The starting design was a 64-residue minibinder with two helices joined by a loop, set against a sulfhydryl oxidase from a flowering plant.

Target: MSENPLEAILKATESLSRCVQTHLSRLFPAPQDHHHHRSSPPLLFVSSKPSALPQSTDATSPMKEKSAIPLTKEELGRATWTLLHTIAAQFPDHPTRQQKRDVKELMVILSRLYPCKECADHFKEILKANPVQAGSQAEFSQWLCHVHNVVNRSLGKLTFPCNRVNARWGKLDCKDRACDLQGTTGFNNQP

Starting binder: MKKISKIQLIVIIILGTIINIILDNYAEYYLDKKIEKGFDPDNRDEFSPEEKFLYPFYLRLDER

Modelled complex:
């Protein structure tokens, strides 16, 4: 027997609350949330900050061959999403045709070169089902968030609400938007 | 359940609606702040109890 009237009441209240908030948002639009006054965390080589440990790098240490610590798949994935979402945050509002082609090609090349064969093959299938949308910064950022959710869903991870993408993913910390990719302007935005 | 009047049902729906609106807005505020401080929504295993409780309401913000 289904959970009958209590479950129906709970669903009704959830549906009604969404309806109310949708209408309020249309009547009283929030100020445009272009980017959270917060830039992304500093990604520059500030991490080269000397550790508190002195440099005892003399060769007498019986150290491992100084090989780098292997990167986990999870660390690579996180870095990849950070890069892609930063590219999207700095994509122009009015991209040139070449810029639209470039991001589409970037996604295709990523699907061929990503250093996890299963991940790469899966991303290819996602791109077939979800063609890249790069007509504007907002469109590309939303497309990327949607694809991120498709990937997370396939991995058993939680999804993210894409209307909050700007709260999560910021631009690179650059003065006066110096790192933004320049799109078309004025008389130069011909087809 | 036999004693639920039409008026009681309406009041329950109104109160439930208000509670859901409050939870949605609080989840938005709270989790946006956590994300600014480095919370990773992609890693469910590291969620605190508060984050686990609020995240479903945060997810449905797409429905607004």
């Amino acid at each position: 027997m289904s959970e009958n009237p209590l479950e129906a009441i709970l669903k009704a209240t959830e549906s009604l609350s969404r309806c109310v908030q949708t209408h309020l948002s249309r009547l009283f639009p929030a100020p445009q949330d272009h980017h959270h006054h917060r830039s992304s965390p500093p990604l520059l080589f500030v991490s080269s900050k000397p550790s508190a440990l002195p440099q005892s790098t003399d060769a007498t240490s019986p150290m491992k061959e100084k090989s780098a610590i292997p990167l986990t798949k999870e660390e690579l994935g996180r870095a990849t999403w950070t890069l892609l979402h930063t590219i999207a945050a700095q994509f122009p509002d009015h991209p040139t045709r070449q810029q639209k082609r470039d991001v589409k090609e970037l996604m295709v090349i990523l699907s061929r070169l990503y250093p996890c064969k299963e991940c790469a093959d899966h991303f290819k299938e996602i791109l077939k089902a979800n063609p890249v949308q790069a007509g504007s910064q907002a469109e590309f950022s939303q497309w990327l968030c949607h694809v991120h959710n498709v990937v997370n869903r396939s991995l058993g991870k939680l999804t993210f609400p894409c209307n909050r993408v700007n709260a999560r993913w910021g631009k690179l910390d650059c003065k006066d938007r110096a790192c933004d990719l320049q799109g078309t302007t004025g008389f130069n935005n011909q087809p | 359940m036999k004693k639920i009047s039409k008026i009681q049902l309406i009041v329950i729906i109104i109160l439930g609606t208000i509670i859901n609106i409050i939870l949605d807005n609080y989840a938005e505020y709270y989790l946006d702040k956590k994300i600014e401080k480095g919370f990773d929504p992609d890693n469910r295993d590291e969620f605190s109890p508060e984050e686990k409780f609020l995240y479903p309401f945060y997810l449905r913000l797409d429905e607004r």

The binder's first helix lay along the target helix running from Ile9 to Gln21. Its loop presented acidic side chains to the target's Arg78 and Arg168, and its second helix covered the target loop from Leu158 to Arg164. All structures and outcomes here are computed predictions, untested by experiment.

Each round edited the template, meaning the best design so far.

## Round 1: position 44

After the edit of arginine 44 to lysine, the binder showed a large loss in predicted affinity. In the binder's loop, Arg44 had hydrogen-bonded to the backbone of target Gly156 and rested against Leu158. Lysine keeps the charge with a shorter reach, but the variant had no reliable pose to reveal whether that mattered.

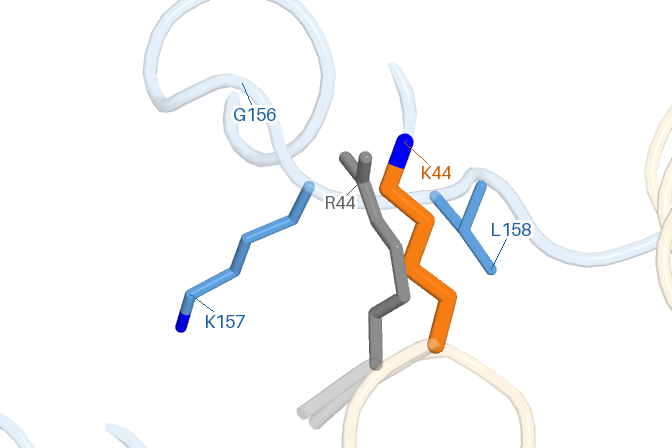
Arginine 44 to lysine, overlaid on the template's pose near Gly156 and Leu158, with the old side chain gray, the new one orange and target residues blue. Throughout, dashed lines are the polar contacts of just the one model drawn; the text goes by what most predictions agree on, which may be fewer bonds.

## Round 2: position 28

Changing glutamate 28 to tyrosine probably left the binder holding on far less tightly. From the first helix, Glu28 had formed a salt bridge with target Arg164. No convincing complex emerged with the bulky, neutral ring, suggesting that the charge pairing mattered.

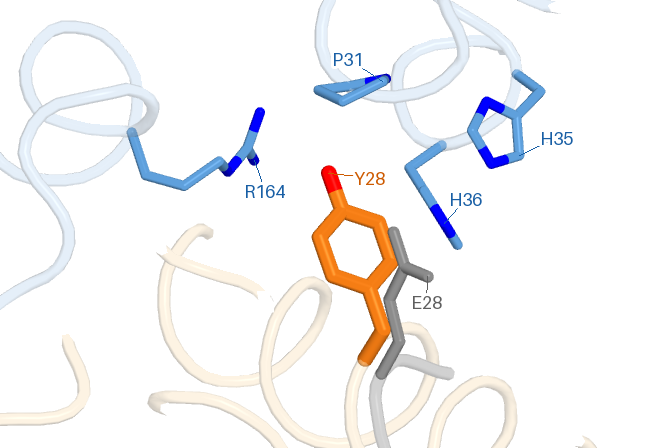
Glutamate 28 to tyrosine, with target His35, His36 and Arg164.

## Round 3: positions 36 and 38

With glutamate 36 changed to glutamine and glycine 38 to tyrosine, the complex was expected to be much less stable. The original residues had only grazed target Arg38 and Arg78, respectively, so contacts hardly explain why the placement became uncertain. The binder's loop may have needed glycine's flexibility.

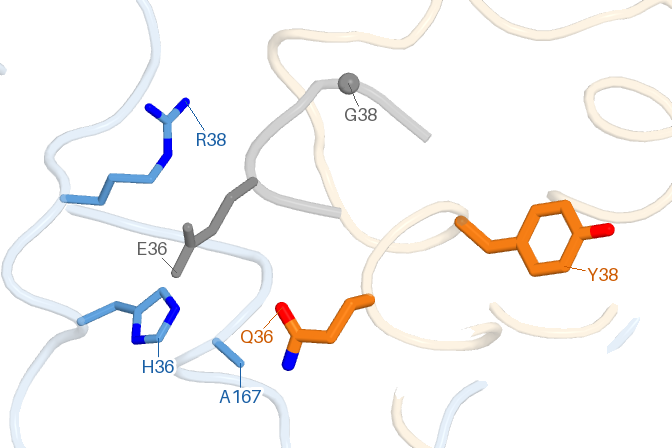
Glutamate 36 to glutamine and glycine 38 to tyrosine, overlaid near target His36, Arg38 and Ala167.

## Round 4: positions 40 and 61

According to the model, aspartate 40 to asparagine with leucine 61 to methionine sharply diminished binding. The binder's Asp40 had formed salt bridges with target Arg78 and Arg168, while its Leu61 leaned on Arg164 and made a backbone hydrogen bond to Asn163. Losing the charge is a plausible cause, though the edits were not separated and no dependable pose remained.

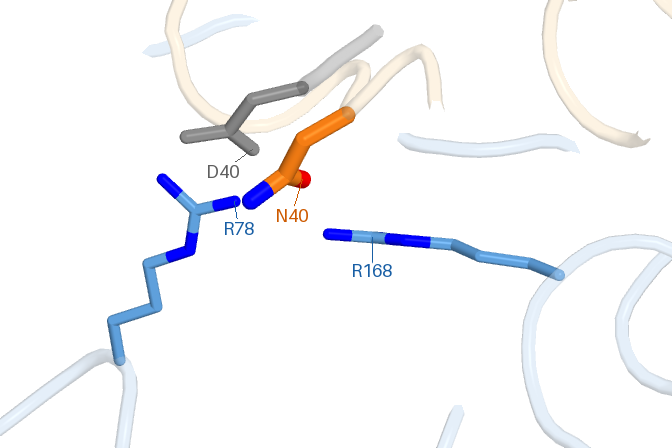
Aspartate 40 to asparagine, overlaid near target Arg78 and Arg168.

## Round 5: positions 28 and 36

Glutamate 28 to methionine, paired with glutamate 36 to proline, placed far below the template in predicted binding. Methionine could not keep the salt bridge to target Arg164, and proline may have disturbed the end of the binder's first helix. Either could explain the lack of a settled pose.

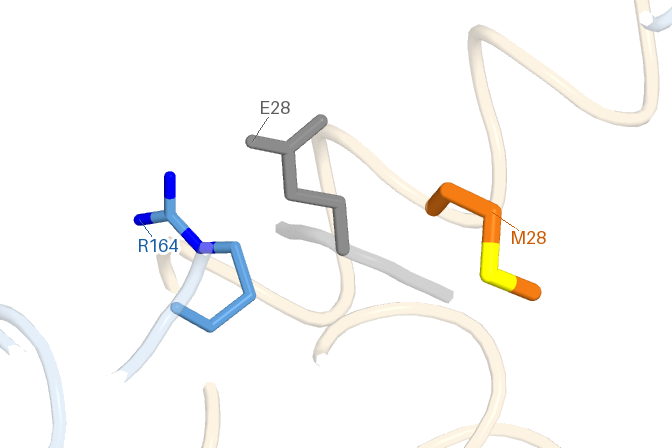
Glutamate 28 to methionine, overlaid near target Arg164.

## Round 6: positions 28 and 64

After glutamate 28 to asparagine and arginine 64 to asparagine, computed affinity fell steeply. Position 28 again lost the charge that suited target Arg164, and the binder's last residue, which had hydrogen-bonded to target Gln21, was shortened. The model could not place this variant with confidence, so the starting design remained the template.

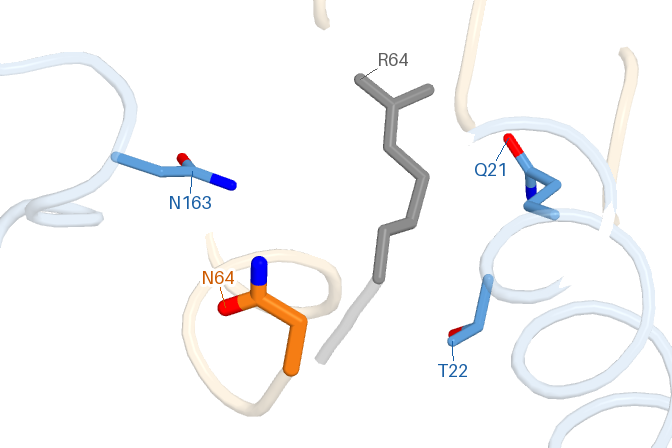
Arginine 64 to asparagine, overlaid near target Gln21, Thr22 and Asn163.

## Round 7: position 24

Changing aspartate 24 to isoleucine probably made the binder hold on more tightly, and this became the template. In the first helix, Asp24 had hydrogen-bonded to target Gln21, whereas Ile24 made no lasting contact. The binder's Arg60 traded its salt bridge with target Glu14 for hydrogen bonds to that residue's backbone and to Ser17, and its Arg64 lost the hydrogen bond to Gln21.

These shifts do not clearly explain the gain. Isoleucine may have steadied the helix, a setting that aspartate suits poorly.

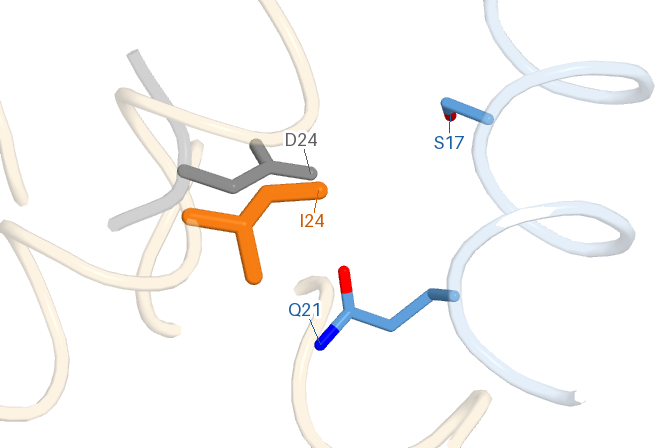
Aspartate 24 to isoleucine, with target Ser17 and Gln21.

## Round 8: position 44

When the new template acquired arginine 44 to lysine, the complex was predicted to be far less stable. Arginine had still been contacting target Gly156 and Leu158, and as in round 1, the lysine variant gave no trustworthy pose.

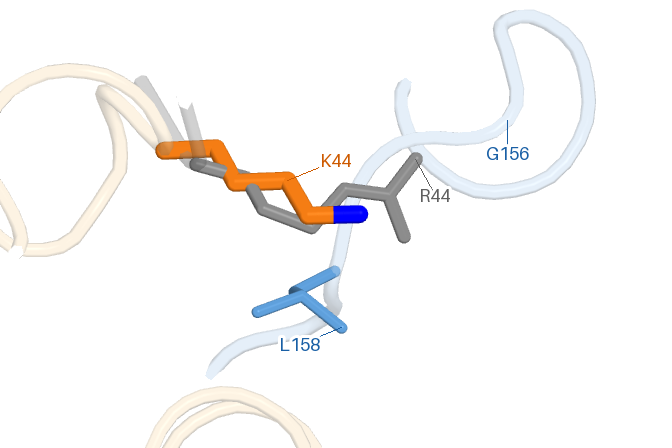
Arginine 44 to lysine, overlaid near target Gly156 and Leu158.

## Round 9: positions 44 and 61

In the model, arginine 44 to leucine with leucine 61 to arginine greatly weakened binding. A leucine side chain cannot hydrogen-bond to target Gly156, and an arginine at 61 would bring positive charge close to target Arg164. Either may have hurt, but there was no firm pose to inspect.

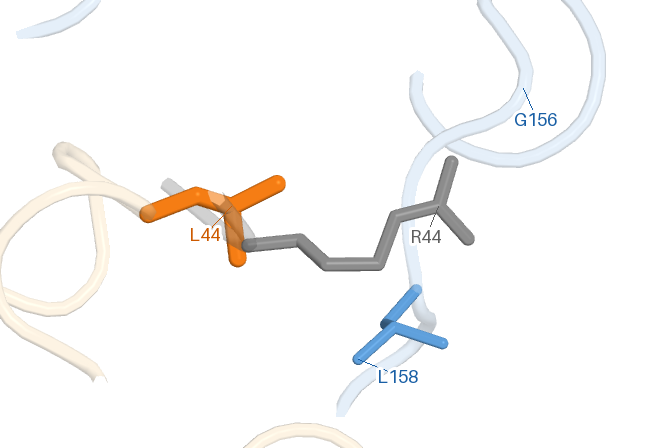
Arginine 44 to leucine, overlaid near target Gly156 and Leu158.

## Round 10: positions 17 and 63

Threonine 17 to valine, together with glutamate 63 to arginine, ranked far below the template in predicted binding. The binder's Thr17 had sat against target Leu16 and Ser17, and valine is similar in shape. Its Glu63 had formed a salt bridge with target Arg18, making charge reversal the likelier, though unproven, reason that no clear pose survived.

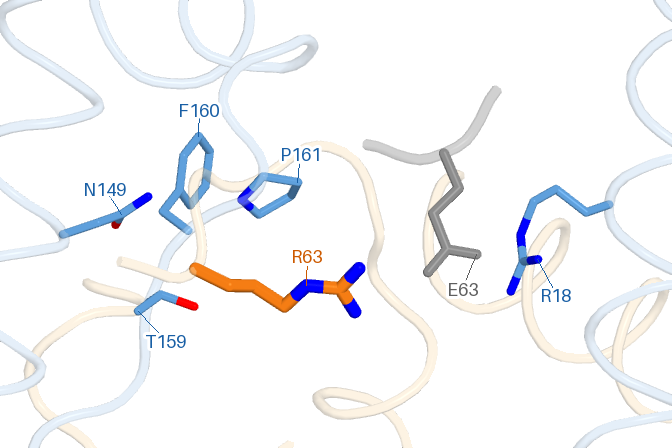
Glutamate 63 to arginine, overlaid near target Arg18, Thr159 and Pro161.

## Round 11: positions 9 and 59

After leucine 9 to methionine and leucine 59 to glutamine, the binder showed a gain in predicted affinity, and both edits were kept. Met9 touched target Ile9, as leucine had. In the second helix, Gln59 exchanged leucine's packing against target Phe160 for hydrogen bonds to the backbone and side chain of Thr159. Meanwhile, the binder's Arg44 lost its bond to Gly156.

Glutamine's amide can both donate and accept hydrogen bonds, which may suit this stretch of target loop, but neither edit was tested alone.

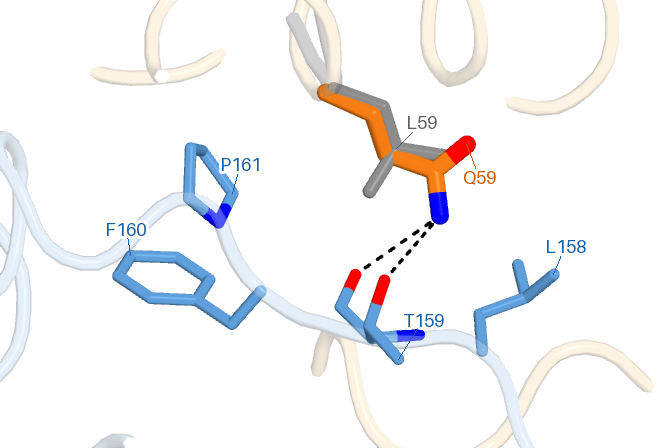
Leucine 59 to glutamine, with target Leu158, Thr159, Phe160 and Pro161.

## Round 12: positions 44 and 48

Changing arginine 44 to lysine and serine 48 to threonine probably tightened binding, and both edits joined the template. Lys44 stayed against target Leu158 and restored the hydrogen bond to the Gly156 backbone. Neither serine nor threonine at 48 made steady contact with the target.

Lysine had fared badly in rounds 1 and 8, so its effect seems to depend on context. Thr48 may have reshaped the binder's loop, or the round 11 edits may have shifted it.

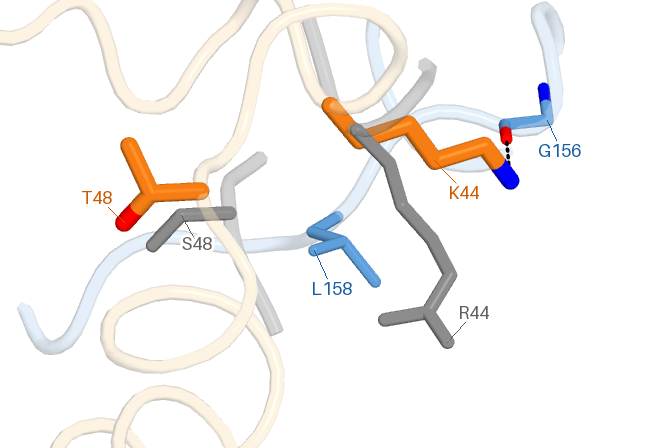
Arginine 44 to lysine and serine 48 to threonine, with target Gly156 and Leu158.

## Round 13: positions 37 and 62

With lysine 37 changed to asparagine and aspartate 62 to glutamine, the modelled complex was much less stable. The binder's Lys37 had only brushed target Ser39, but its Asp62 had nestled against Pro161 and hydrogen-bonded to the Cys162 backbone. A longer, neutral side chain may have fitted poorly there, although no reliable pose was available to check.

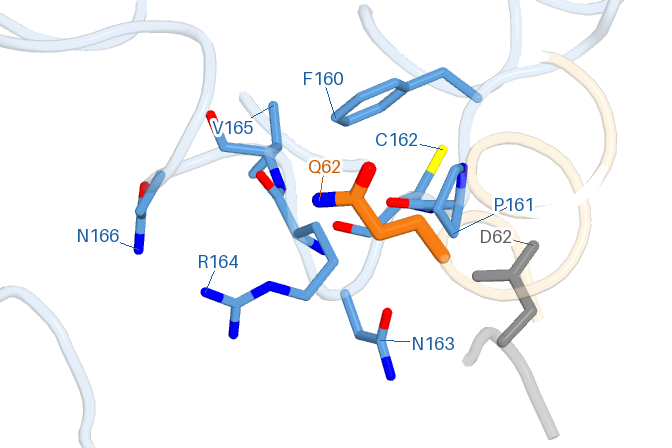
Aspartate 62 to glutamine, overlaid near target Pro161, Cys162 and Asn163.

## Round 14: positions 13 and 36

The model indicated that isoleucine 13 to leucine with glutamate 36 to asparagine strongly diminished binding. The binder also docked differently. Its residue 13 moved from target Ala12 and Thr13 to Val20, and its residue 36 went from skimming Ser39 to hydrogen-bonding with Arg164. Those new contacts belonged to a less favored arrangement, and which edit prompted the move is unclear.

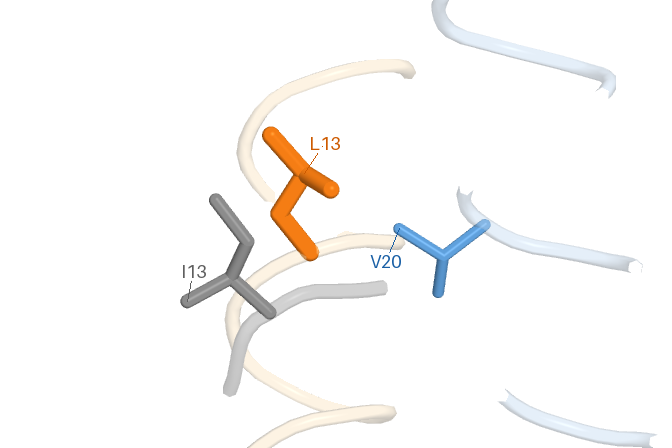
Isoleucine 13 to leucine near target Val20, with the old binder laid onto the new pose.

## Round 15: positions 59 and 63

Glutamine 59 to asparagine plus glutamate 63 to proline landed far below the template in computed binding, without a credible pose. The shorter asparagine may not have reached target Thr159. The binder's Glu63 had offered a salt bridge to target Arg18 and a backbone hydrogen bond to Thr22, whereas proline lacks charge and tends to distort helices.

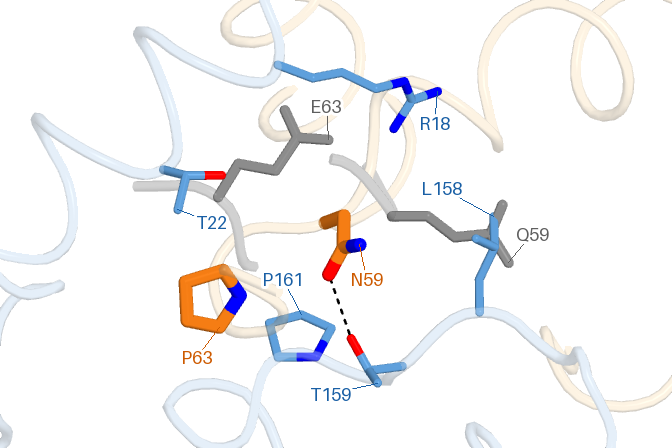
Glutamine 59 to asparagine and glutamate 63 to proline, with target Arg18, Thr22 and Thr159.

## Round 16: positions 21 and 58

After isoleucine 21 to glutamate and tyrosine 58 to methionine, predicted affinity dropped heavily and the pose became uncertain. The binder's Ile21 had fitted against target Ser17, Val20 and Gln21, and its Tyr58 against Phe160, Pro161 and Arg164. Putting a charge on one patch while removing a ring from the other plausibly weakened the grip of both helices.

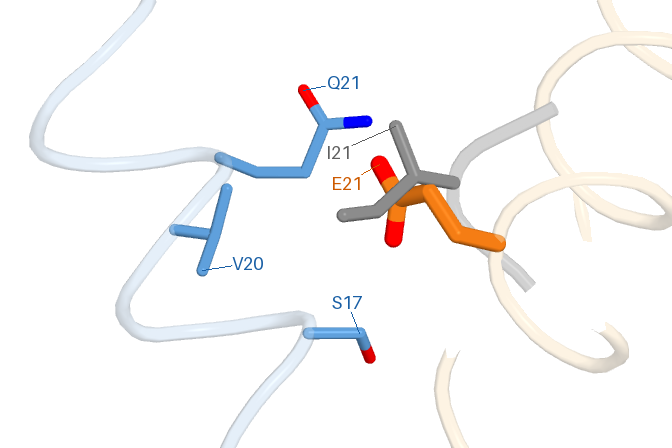
Isoleucine 21 to glutamate, overlaid near target Ser17, Val20 and Gln21.

## What the target wants

The best design came from round 12 and carried Met9, Ile24, Lys44, Thr48 and Gln59. It was predicted to bind far better than the start, with a confidently modelled interface.

Final binder: MKKISKIQMIVIIILGTIINIILINYAEYYLDKKIEKGFDPDNKDEFTPEEKFLYPFYQRLDER

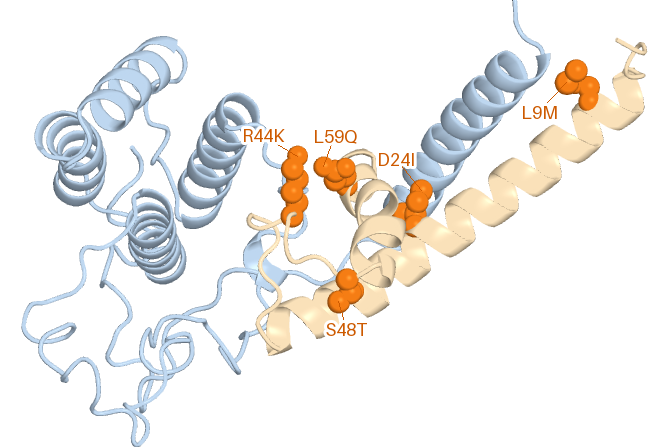
The final complex, with the target pale blue, the binder pale orange and side chains that differ from the start as orange spheres.

The predictions favor acidic side chains facing the target's arginines: binder positions 28 and 32 for Arg164, 40 for Arg78 and Arg168, 42 for Arg168, and 63 for Arg18. They also favor mostly nonpolar packing, with 9, 13, 17 and 21 along the target helix, and 35, 41, 47, 55, 58 and 61 around Leu158, Phe160, Pro161 and Arg164. Some of these positions were never varied, so their support comes from the structures alone.

The target loop's backbone suits hydrogen-bonding partners: glutamine at binder position 59, aspartate at 62 and a long basic residue at 44, where lysine helped only alongside other edits. At 24, isoleucine was preferred to aspartate despite making no steady contact.

The clearest thing to avoid is losing the acid at 28. Paired edits also caution against removing those at 40, 62 and 63, adding charge at 21 or 61, replacing Gly38 or Tyr58, and putting proline in the helices.